Student: The target is the GpW protein from Alphaproteobacteria: MASVTEMQQRLEALLEARDSGALTVRHGDKSVTYRSDSEMAAAIASLEDRISAAQGLRPSRIIYPRTSKGY

The starting nanobody is: QVQLVESGGGLAQAGGSLRLSCAASGRTSSLIVSAWFRQPPGKEREFVAAGLSYSGSTYYADSVKGRFTISRDNAKNTVYLQMNSLKPEDTAVYYCAADRRITNVYSGNYAYWGQGTQVTVSS

Modelled complex:
């Protein structure tokens, strides 16, 4: 089971890669190359919910896929 | 560095509505959580609402559920708080907050804060 700390670190790496326009995310000796920016966004969304759930947070709204629109 | 600026506060009557905005500027693409807090007169700052930018999950204080709605326009880097069915108890300075990390959204442990906007609800 990935710790909250490990998931936060992966989330930060994904965000940093998106900021630089990269599709490859490196963590330690391993790397993951995503097929698109929207695949990276989906991975970030999954990590957001996993980190929140690991902290006992219970969302009030139905989760929507993210594009250019807000929540 | 990120700057947050709230707007939309003012005077409303009980039962009325206001919409607050929080415009973010600077390196905003990595802000993944946004929240609203409020500080009523003579009281400690308290949580109002939060949203996760990518998943769209939202969180509300019990006192505002069903009346307030948090939303985000990613193209404008702006977070909103739609406040309906206002009560005098909603009178407070409202602050927006944001962070690149997800911790306890209720706790006020956010890296970036706005300066606040006053909301006054009269009966």
């Amino acid at each position: 089971m990935a710790s909250v700390t490990e998931m936060q670190q992966r989330l930060e790496a994904l965000l940093e890669a998106r900021d630089s326009g990269a599709l490859t995310v490196r963590h330690g000796d391993k790397s993951v190359t995503y097929r698109s920016d929207s695949e990276m966004a989906a991975a970030i969304a999954s990590l957001e919910d996993r980190i929140s759930a690991a902290q006992g947070l219970r969302p009030s709204r139905i989760i929507y896929p993210r594009t250019s629109k807000g929540y | 560095q990120v700057q947050l600026v709230e707007s939309g506060g003012g005077l409303a009557q009980a039962g009325g509505s206001l919409r607050l905005s929080c415009a973010a500027s600077g390196r905003t693409s990595s802000l993944i959580v946004s929240a609203w807090f409020r500080q009523p007169p003579g009281k400690e700052r308290e949580f109002v609402a939060a949203g996760l930018s990518y998943s769209g999950s939202t969180y509300y204080a019990d006192s505002v559920k069903g009346r307030f709605t948090i939303s985000r326009d990613n193209a404008k880097n702006t977070v909103y708080l739609q406040m309906n069915s206002l009560k005098p108890e909603d009178t407070a300075v409202y602050y927006c907050a944001a962070d690149r990390r997800i911790t306890n959204v209720y706790s006020g442990n956010y890296a970036y804060w706005g300066q606040g906007t006053q909301v006054t609800v009269s009966s």

Tutor: All structures and changes in binding here are computed, not measured.

Student: Numbering each chain sequentially, the first design changes the binder with p.Ile32Lys and p.Thr103Ser. How does it compare with the start, our initial reference?

Tutor: Ile32 in CDR1 rests against the target's Leu11 and Leu15, while Thr103 in CDR3 only grazes the target. The pair comes out behind in the prediction, with no reliable binding pose. A charge beside two leucines is a plausible cause, though neither change is isolated.

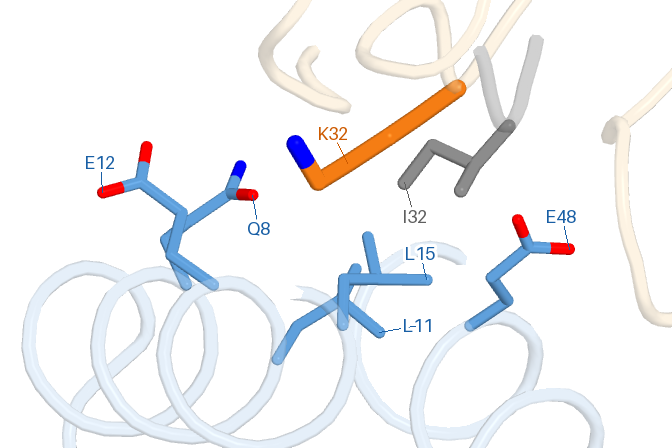
The change p.Ile32Lys near target Leu11 and Leu15, with the old side chain gray, the new one orange and target residues blue. Each close-up shows one of several predicted models, with close polar atoms joined by dashes; the discussion ignores those that don't recur across predictions.

Student: What about p.Tyr54Arg, p.Thr103Arg and p.Gly108Asp?

Tutor: Tyr54 in CDR2 lies against the target's helical residues Leu15, Ala41, Ile44, Ala45 and Glu48, and hydrogen-bonds to its Arg18. The binder's Thr103 is peripheral, and its Gly108 has no lasting contact. This is a predicted loss, and the pose is uncertain. Arginine may suit that largely nonpolar patch poorly, especially beside Arg18, but the other changes could contribute.

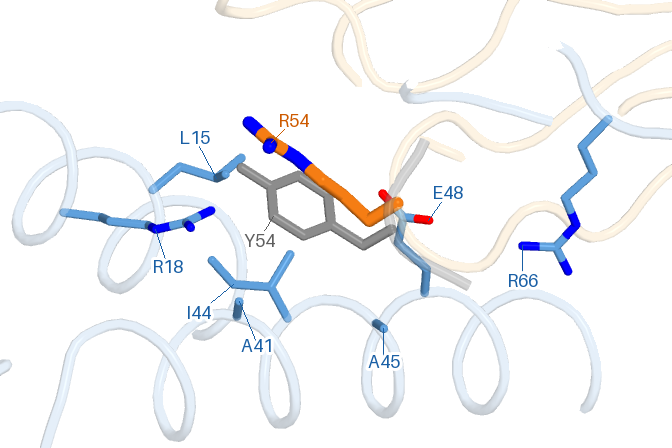
The change p.Tyr54Arg among target Leu15, Arg18, Ile44 and Glu48.

Student: And p.Ser57Leu alone?

Tutor: Ser57 in CDR2 hydrogen-bonds to the target's Asp49 and touches its Pro59. The prediction is about level, so the reference stays. Leucine keeps the Pro59 contact but cannot make the hydrogen bond, and binder Ser55 also loses its hold on target Ala45 and Asp49. A new backbone hydrogen bond between binder Gly51 and target Tyr71 may compensate.

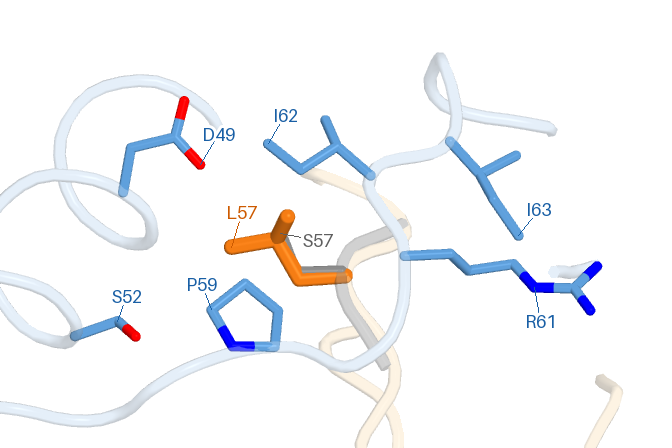
The change p.Ser57Leu beside target Asp49 and Pro59.

Student: Does a ring there, p.Ser57Tyr, make a difference?

Tutor: It replaces the same serine by the target's Asp49 and Pro59, and the computed result is essentially unchanged. Tyrosine keeps both interactions and also leans on Asp49. Binder Arg27 gains a salt bridge to target Glu16, while binder Ser55 and Tyr59 lose hydrogen bonds. The position seems to have room for bulk without rewarding it.

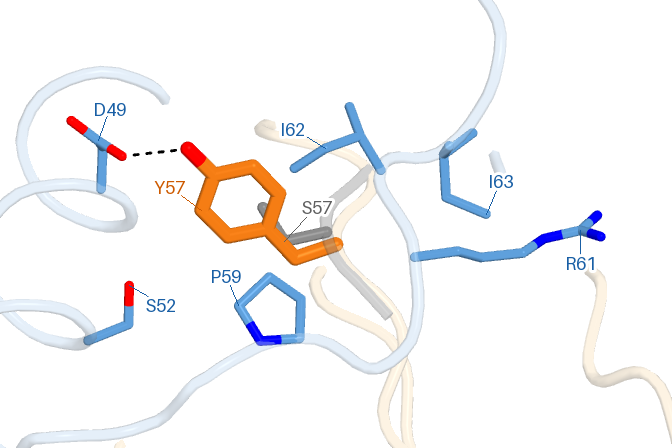
The change p.Ser57Tyr beside target Asp49 and Pro59.

Student: How about p.Ser34Tyr with p.Tyr54Leu?

Tutor: Ser34 in CDR1 only brushes the target's Tyr71, whereas binder Tyr54 covers the helical patch. The combination is computed to be unfavorable, without a dependable pose. Leucine is nonpolar but lacks tyrosine's flat ring and hydroxyl, which may matter; so might the added bulk at binder position 34.

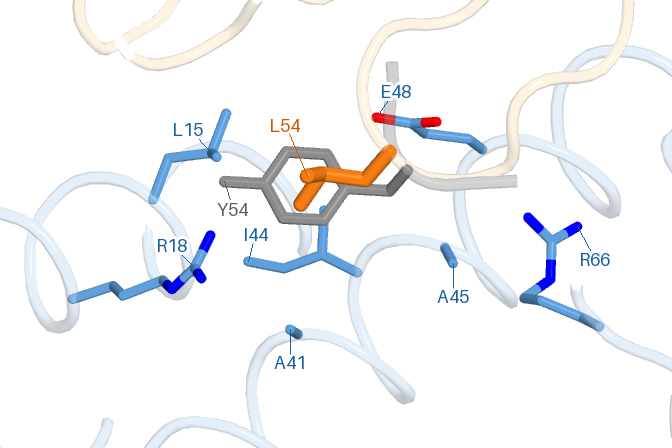
The change p.Tyr54Leu among target Leu15, Arg18, Ile44 and Glu48.

Student: Next come p.Leu52Ser, p.Tyr59Leu and p.Ile102His.

Tutor: In CDR2, Leu52 contacts the target's Glu48, and Tyr59 lies along target residues Leu57 to Pro59 while hydrogen-bonding to target Ser52. Ile102 in CDR3 meets the target's Glu48 and Ile51. The design falls behind in the prediction and has no settled pose. Each change shrinks a contacting side chain or makes it more polar, so the cost may be shared.

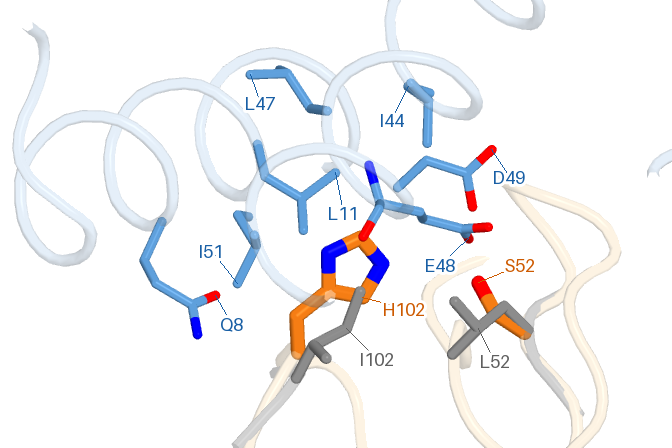
The changes p.Ile102His and p.Leu52Ser, laid onto the reference's pose near target Gln8, Glu48 and Ile51.

Student: What happens with p.Ile32Lys, p.Arg100Tyr and p.Ile102Leu?

Tutor: The binder's Ile32 covers target Leu11 and Leu15, its Arg100 skims Leu15 and Asp19, and its Ile102 sits against Glu48 and Ile51. A predicted loss follows, with the placement unresolved. Lysine at position 32 is again a suspect, though it again has company.

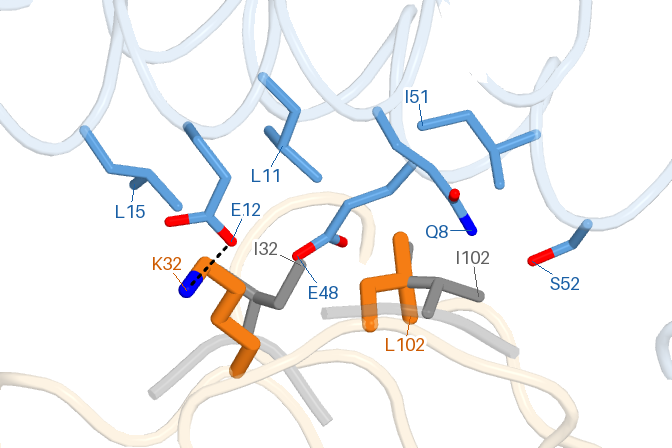
The changes p.Ile102Leu and p.Ile32Lys near target Leu11, Leu15, Glu48 and Ile51.

Student: And p.Leu52Phe with p.Ser53Tyr?

Tutor: Binder Leu52 touches target Glu48, and binder Ser53 is at the fringe of Glu48 and Tyr71. This pair comes out ahead in the prediction and becomes the reference. Phe52 reaches both Glu48 and Ser52 on the target, while Tyr53 remains marginal and binder Asn74 loses a hydrogen bond to the backbone of target Lys69. Broader coverage of the helix may explain the gain, but neither ring can take sole credit.

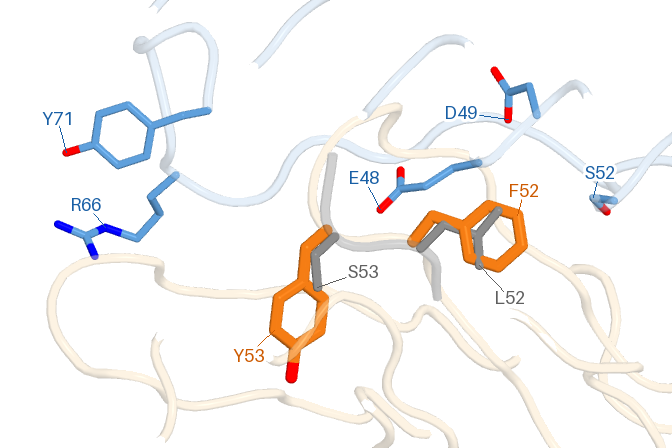
The changes p.Leu52Phe and p.Ser53Tyr near target Glu48, Ser52 and Tyr71.

Student: From there, what do p.Ser29Arg, p.Tyr54Ser and p.Thr58Trp do?

Tutor: Ser29 in CDR1 hydrogen-bonds to target Asp19, and binder Tyr54 fills the helical patch. Thr58 in CDR2 pairs its backbone with the target strand at Ser60 and Arg61 and touches Ile63. The predicted loss is large, and no trustworthy pose emerges. Serine would leave much of the tyrosine's site empty, and tryptophan might crowd the strand.

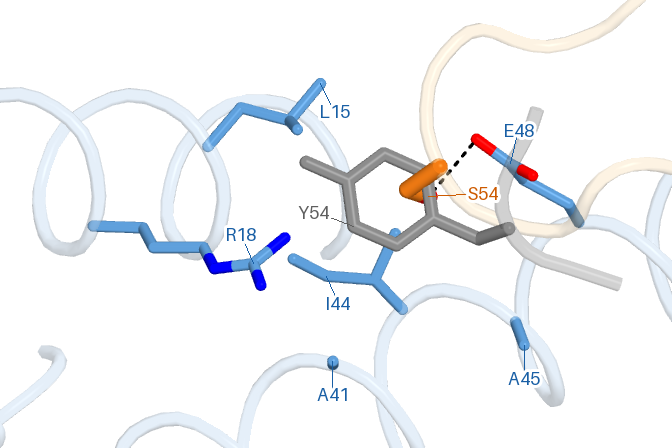
The change p.Tyr54Ser among target Leu15, Arg18, Ile44 and Glu48.

Student: What of p.Phe52Asn, p.Ser57Glu and p.Asn104Glu?

Tutor: The binder's Phe52 covers target Glu48 and Ser52, its Ser57 bonds to Asp49, and its Asn104 in CDR3 makes a backbone hydrogen bond with Gln55. The design lands far behind in the prediction, its pose undetermined. Losing the ring and placing a negative charge near Asp49 could both hurt.

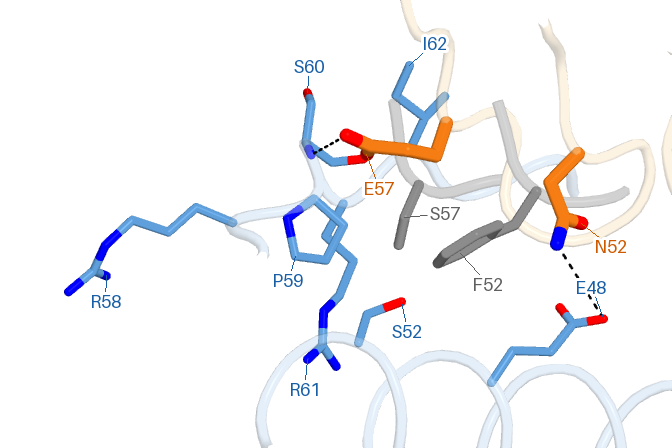
The changes p.Ser57Glu and p.Phe52Asn near target Glu48, Ser52 and Pro59.

Student: And p.Ile32Phe with p.Tyr53Ile?

Tutor: Binder Ile32 sits on the target's Leu11 and Leu15; binder Tyr53 has only glancing contact with Glu48 and Tyr71. Together the changes are computed to be strongly unfavorable, leaving no credible pose. Phenylalanine may be too large for the site, although isoleucine could also disturb CDR2.

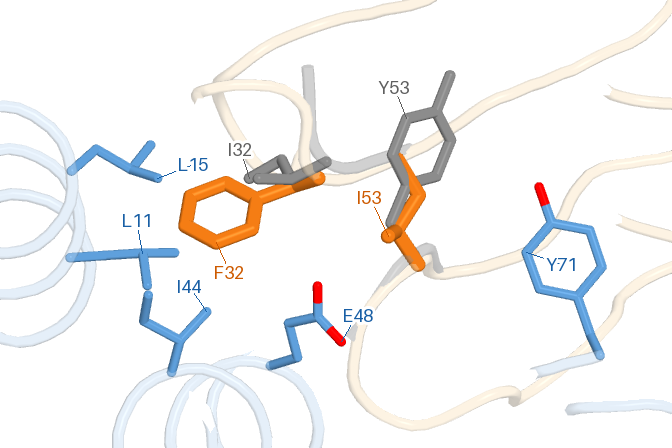
The changes p.Ile32Phe and p.Tyr53Ile near target Leu11, Leu15, Glu48 and Tyr71.

Student: How do p.Val105Glu and p.Tyr106Ser fare?

Tutor: Both original CDR3 residues lean on Leu57 in a target loop. The result is a predicted loss. Glu105 still reaches that leucine, but Ser106 makes no lasting contact, and binder Tyr60 loses a backbone hydrogen bond to target Ser60. The leucine probably prefers nonpolar cover.

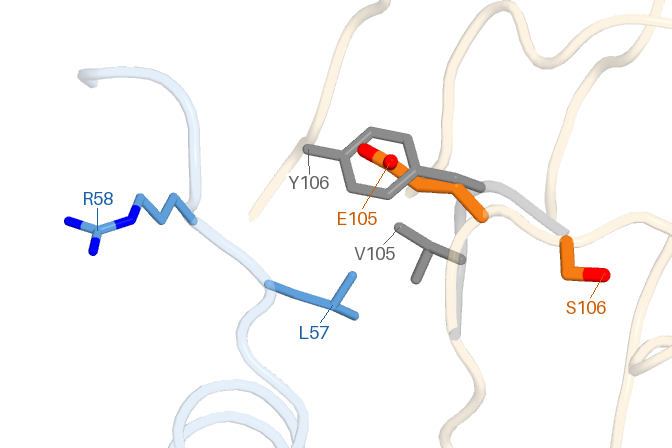
The changes p.Val105Glu and p.Tyr106Ser beside target Leu57 and Arg58.

Student: What does p.Tyr54Val do by itself?

Tutor: It replaces the ring that spans the helical patch and bonds to target Arg18. The design comes out far behind in the prediction, with no convincing pose. Here the loss belongs to one position. Valine presumably covers too little surface, and it has no hydroxyl for Arg18.

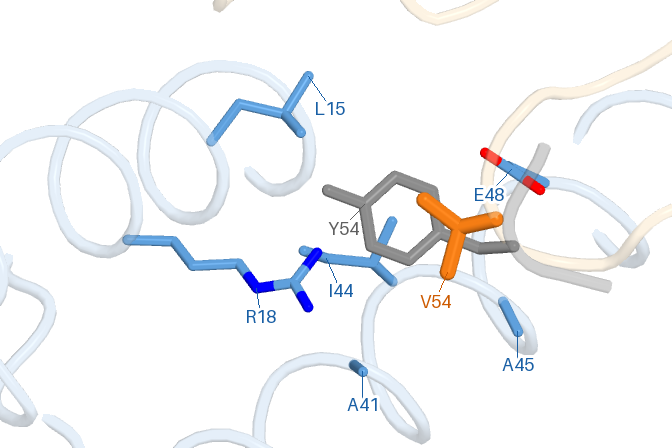
The change p.Tyr54Val among target Leu15, Arg18, Ile44 and Glu48.

Student: And p.Ile32Val by itself?

Tutor: This trims a methylene from the side chain touching target Leu11 and Leu15. It brings a large predicted gain and becomes the reference. Valine keeps both contacts, and binder Tyr53 gains a backbone hydrogen bond with target Glu48. The contacts hardly explain so large an effect, but a smaller nonpolar residue may let the loops seat better, which would fit the losses in designs carrying lysine or phenylalanine here.

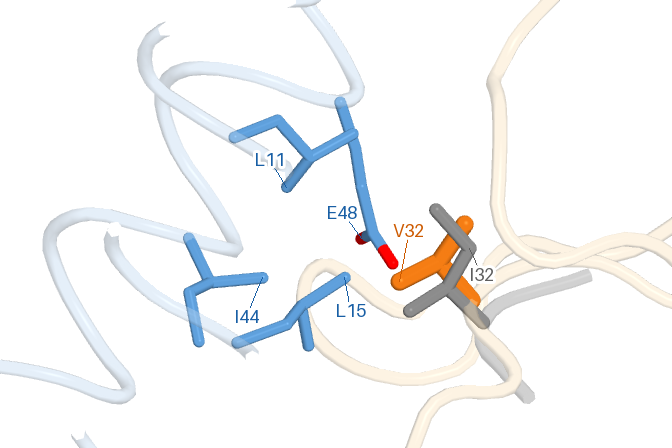
The change p.Ile32Val beside target Leu11 and Leu15.

Student: Now p.Arg27Lys, p.Tyr54Val and p.Gly56Tyr?

Tutor: Arg27 in CDR1 grazes target Asp19, binder Tyr54 bonds to Arg18 from the helical patch, and Gly56 in CDR2 skirts the target strand. The set is computed to be unfavorable. Lys27 has no stable contact, while Tyr56 reaches target Gly70 and Tyr71. Val54 still touches the target's Ala41, Ile44, Ala45 and Glu48, but the Arg18 bond is gone, as is binder Tyr53's backbone bond to Glu48. The added contacts apparently do not make up for these losses.

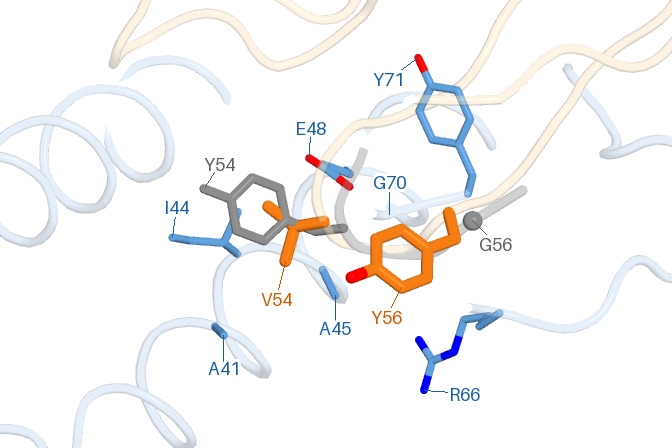
The changes p.Tyr54Val and p.Gly56Tyr near target Ile44, Glu48, Gly70 and Tyr71.

Student: What about p.Ser29Asn?

Tutor: Binder Ser29 hydrogen-bonds to target Asp19. The prediction shows no real difference, and the reference stays. Asparagine makes the same bond, so either small donor seems adequate.

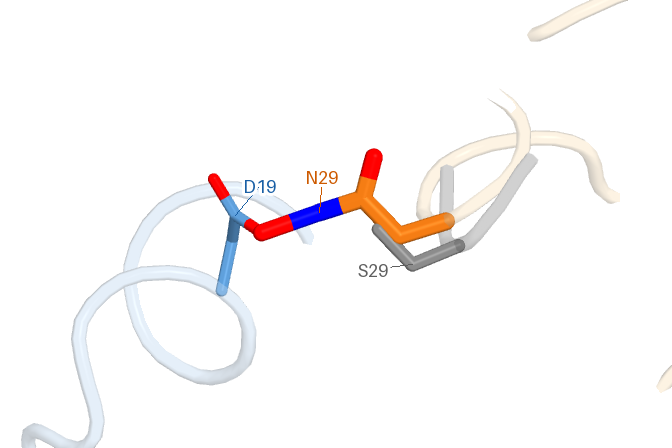
The change p.Ser29Asn beside target Asp19.

Student: And p.Phe52Gly?

Tutor: That removes the binder's ring from target Glu48 and Ser52. A large predicted loss results, and the pose becomes unreliable. Glycine probably leaves a gap against the helix and may loosen CDR2.

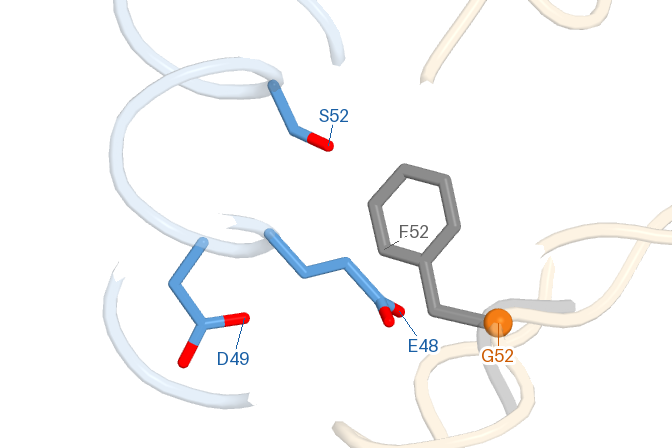
The change p.Phe52Gly near target Glu48, Asp49 and Ser52.

Student: How do p.Ser30Arg, p.Thr58Ile and p.Arg101Lys turn out?

Tutor: Ser30 in CDR1 only brushes target Leu15 and Asp19. Binder Thr58 hydrogen-bonds to the target strand, and Arg101 in CDR3 touches target Gln8 and forms a salt bridge with Glu12. The design comes out ahead in the prediction and becomes the reference.

Arg30 lies along the target's Leu15, Glu16 and Asp19, forming a salt bridge with Asp19. Ile58 gives up threonine's side-chain hydrogen bond but keeps the backbone pairing and nestles against target Arg61 and Tyr71. Lys101 loses the Glu12 bridge. The new contacts plausibly outweigh the losses, though no change is isolated.

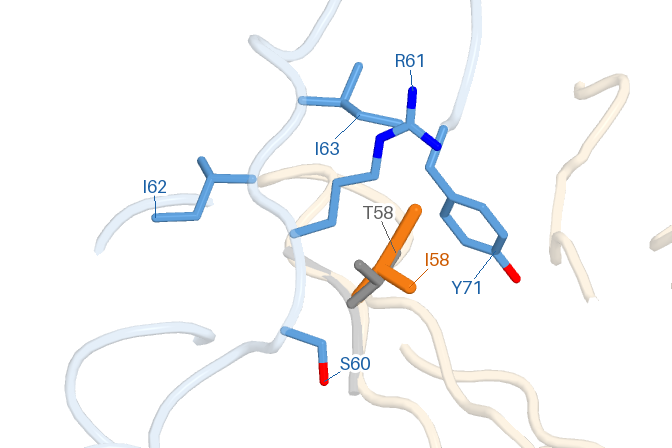
The change p.Thr58Ile near target Ser60, Arg61 and Tyr71.

Student: Which design is best overall?

Tutor: This last one, which is far ahead of the start in the prediction and has a confidently modelled interface. It carries p.Ser30Arg, p.Ile32Val, p.Leu52Phe, p.Ser53Tyr, p.Thr58Ile and p.Arg101Lys.

Its sequence is: QVQLVESGGGLAQAGGSLRLSCAASGRTSRLVVSAWFRQPPGKEREFVAAGFYYSGSIYYADSVKGRFTISRDNAKNTVYLQMNSLKPEDTAVYYCAADRKITNVYSGNYAYWGQGTQVTVSS

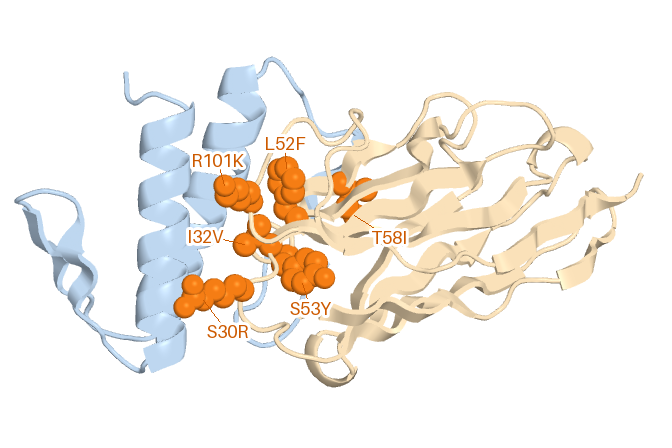
The whole final complex, with the target pale blue, the binder pale orange and side chains that differ from the start as orange spheres.

Student: So what does this target want from a binder?

Tutor: The predictions favor aromatic cover on its helices: binder Tyr54 across the nonpolar patch with a bond to target Arg18, and binder Phe52 over target Glu48 and Ser52. They favor a small nonpolar residue, valine, at binder position 32 against the target's Leu11 and Leu15. Single changes support each of these positions.

With less certainty, they favor Arg30 facing the target's acidic Glu16 and Asp19, Ile58 alongside its strand with the backbone pairing intact, and nonpolar cover for its Leu57 from CDR3. Binder position 29 accepts serine or asparagine, and position 57 accepts serine, leucine or tyrosine.

The clearest thing to avoid is shrinking the binder's rings at 52 and 54. Charge or extra bulk at binder position 32, and an acid facing target Asp49, also look unfavorable, though that evidence comes only from combined changes.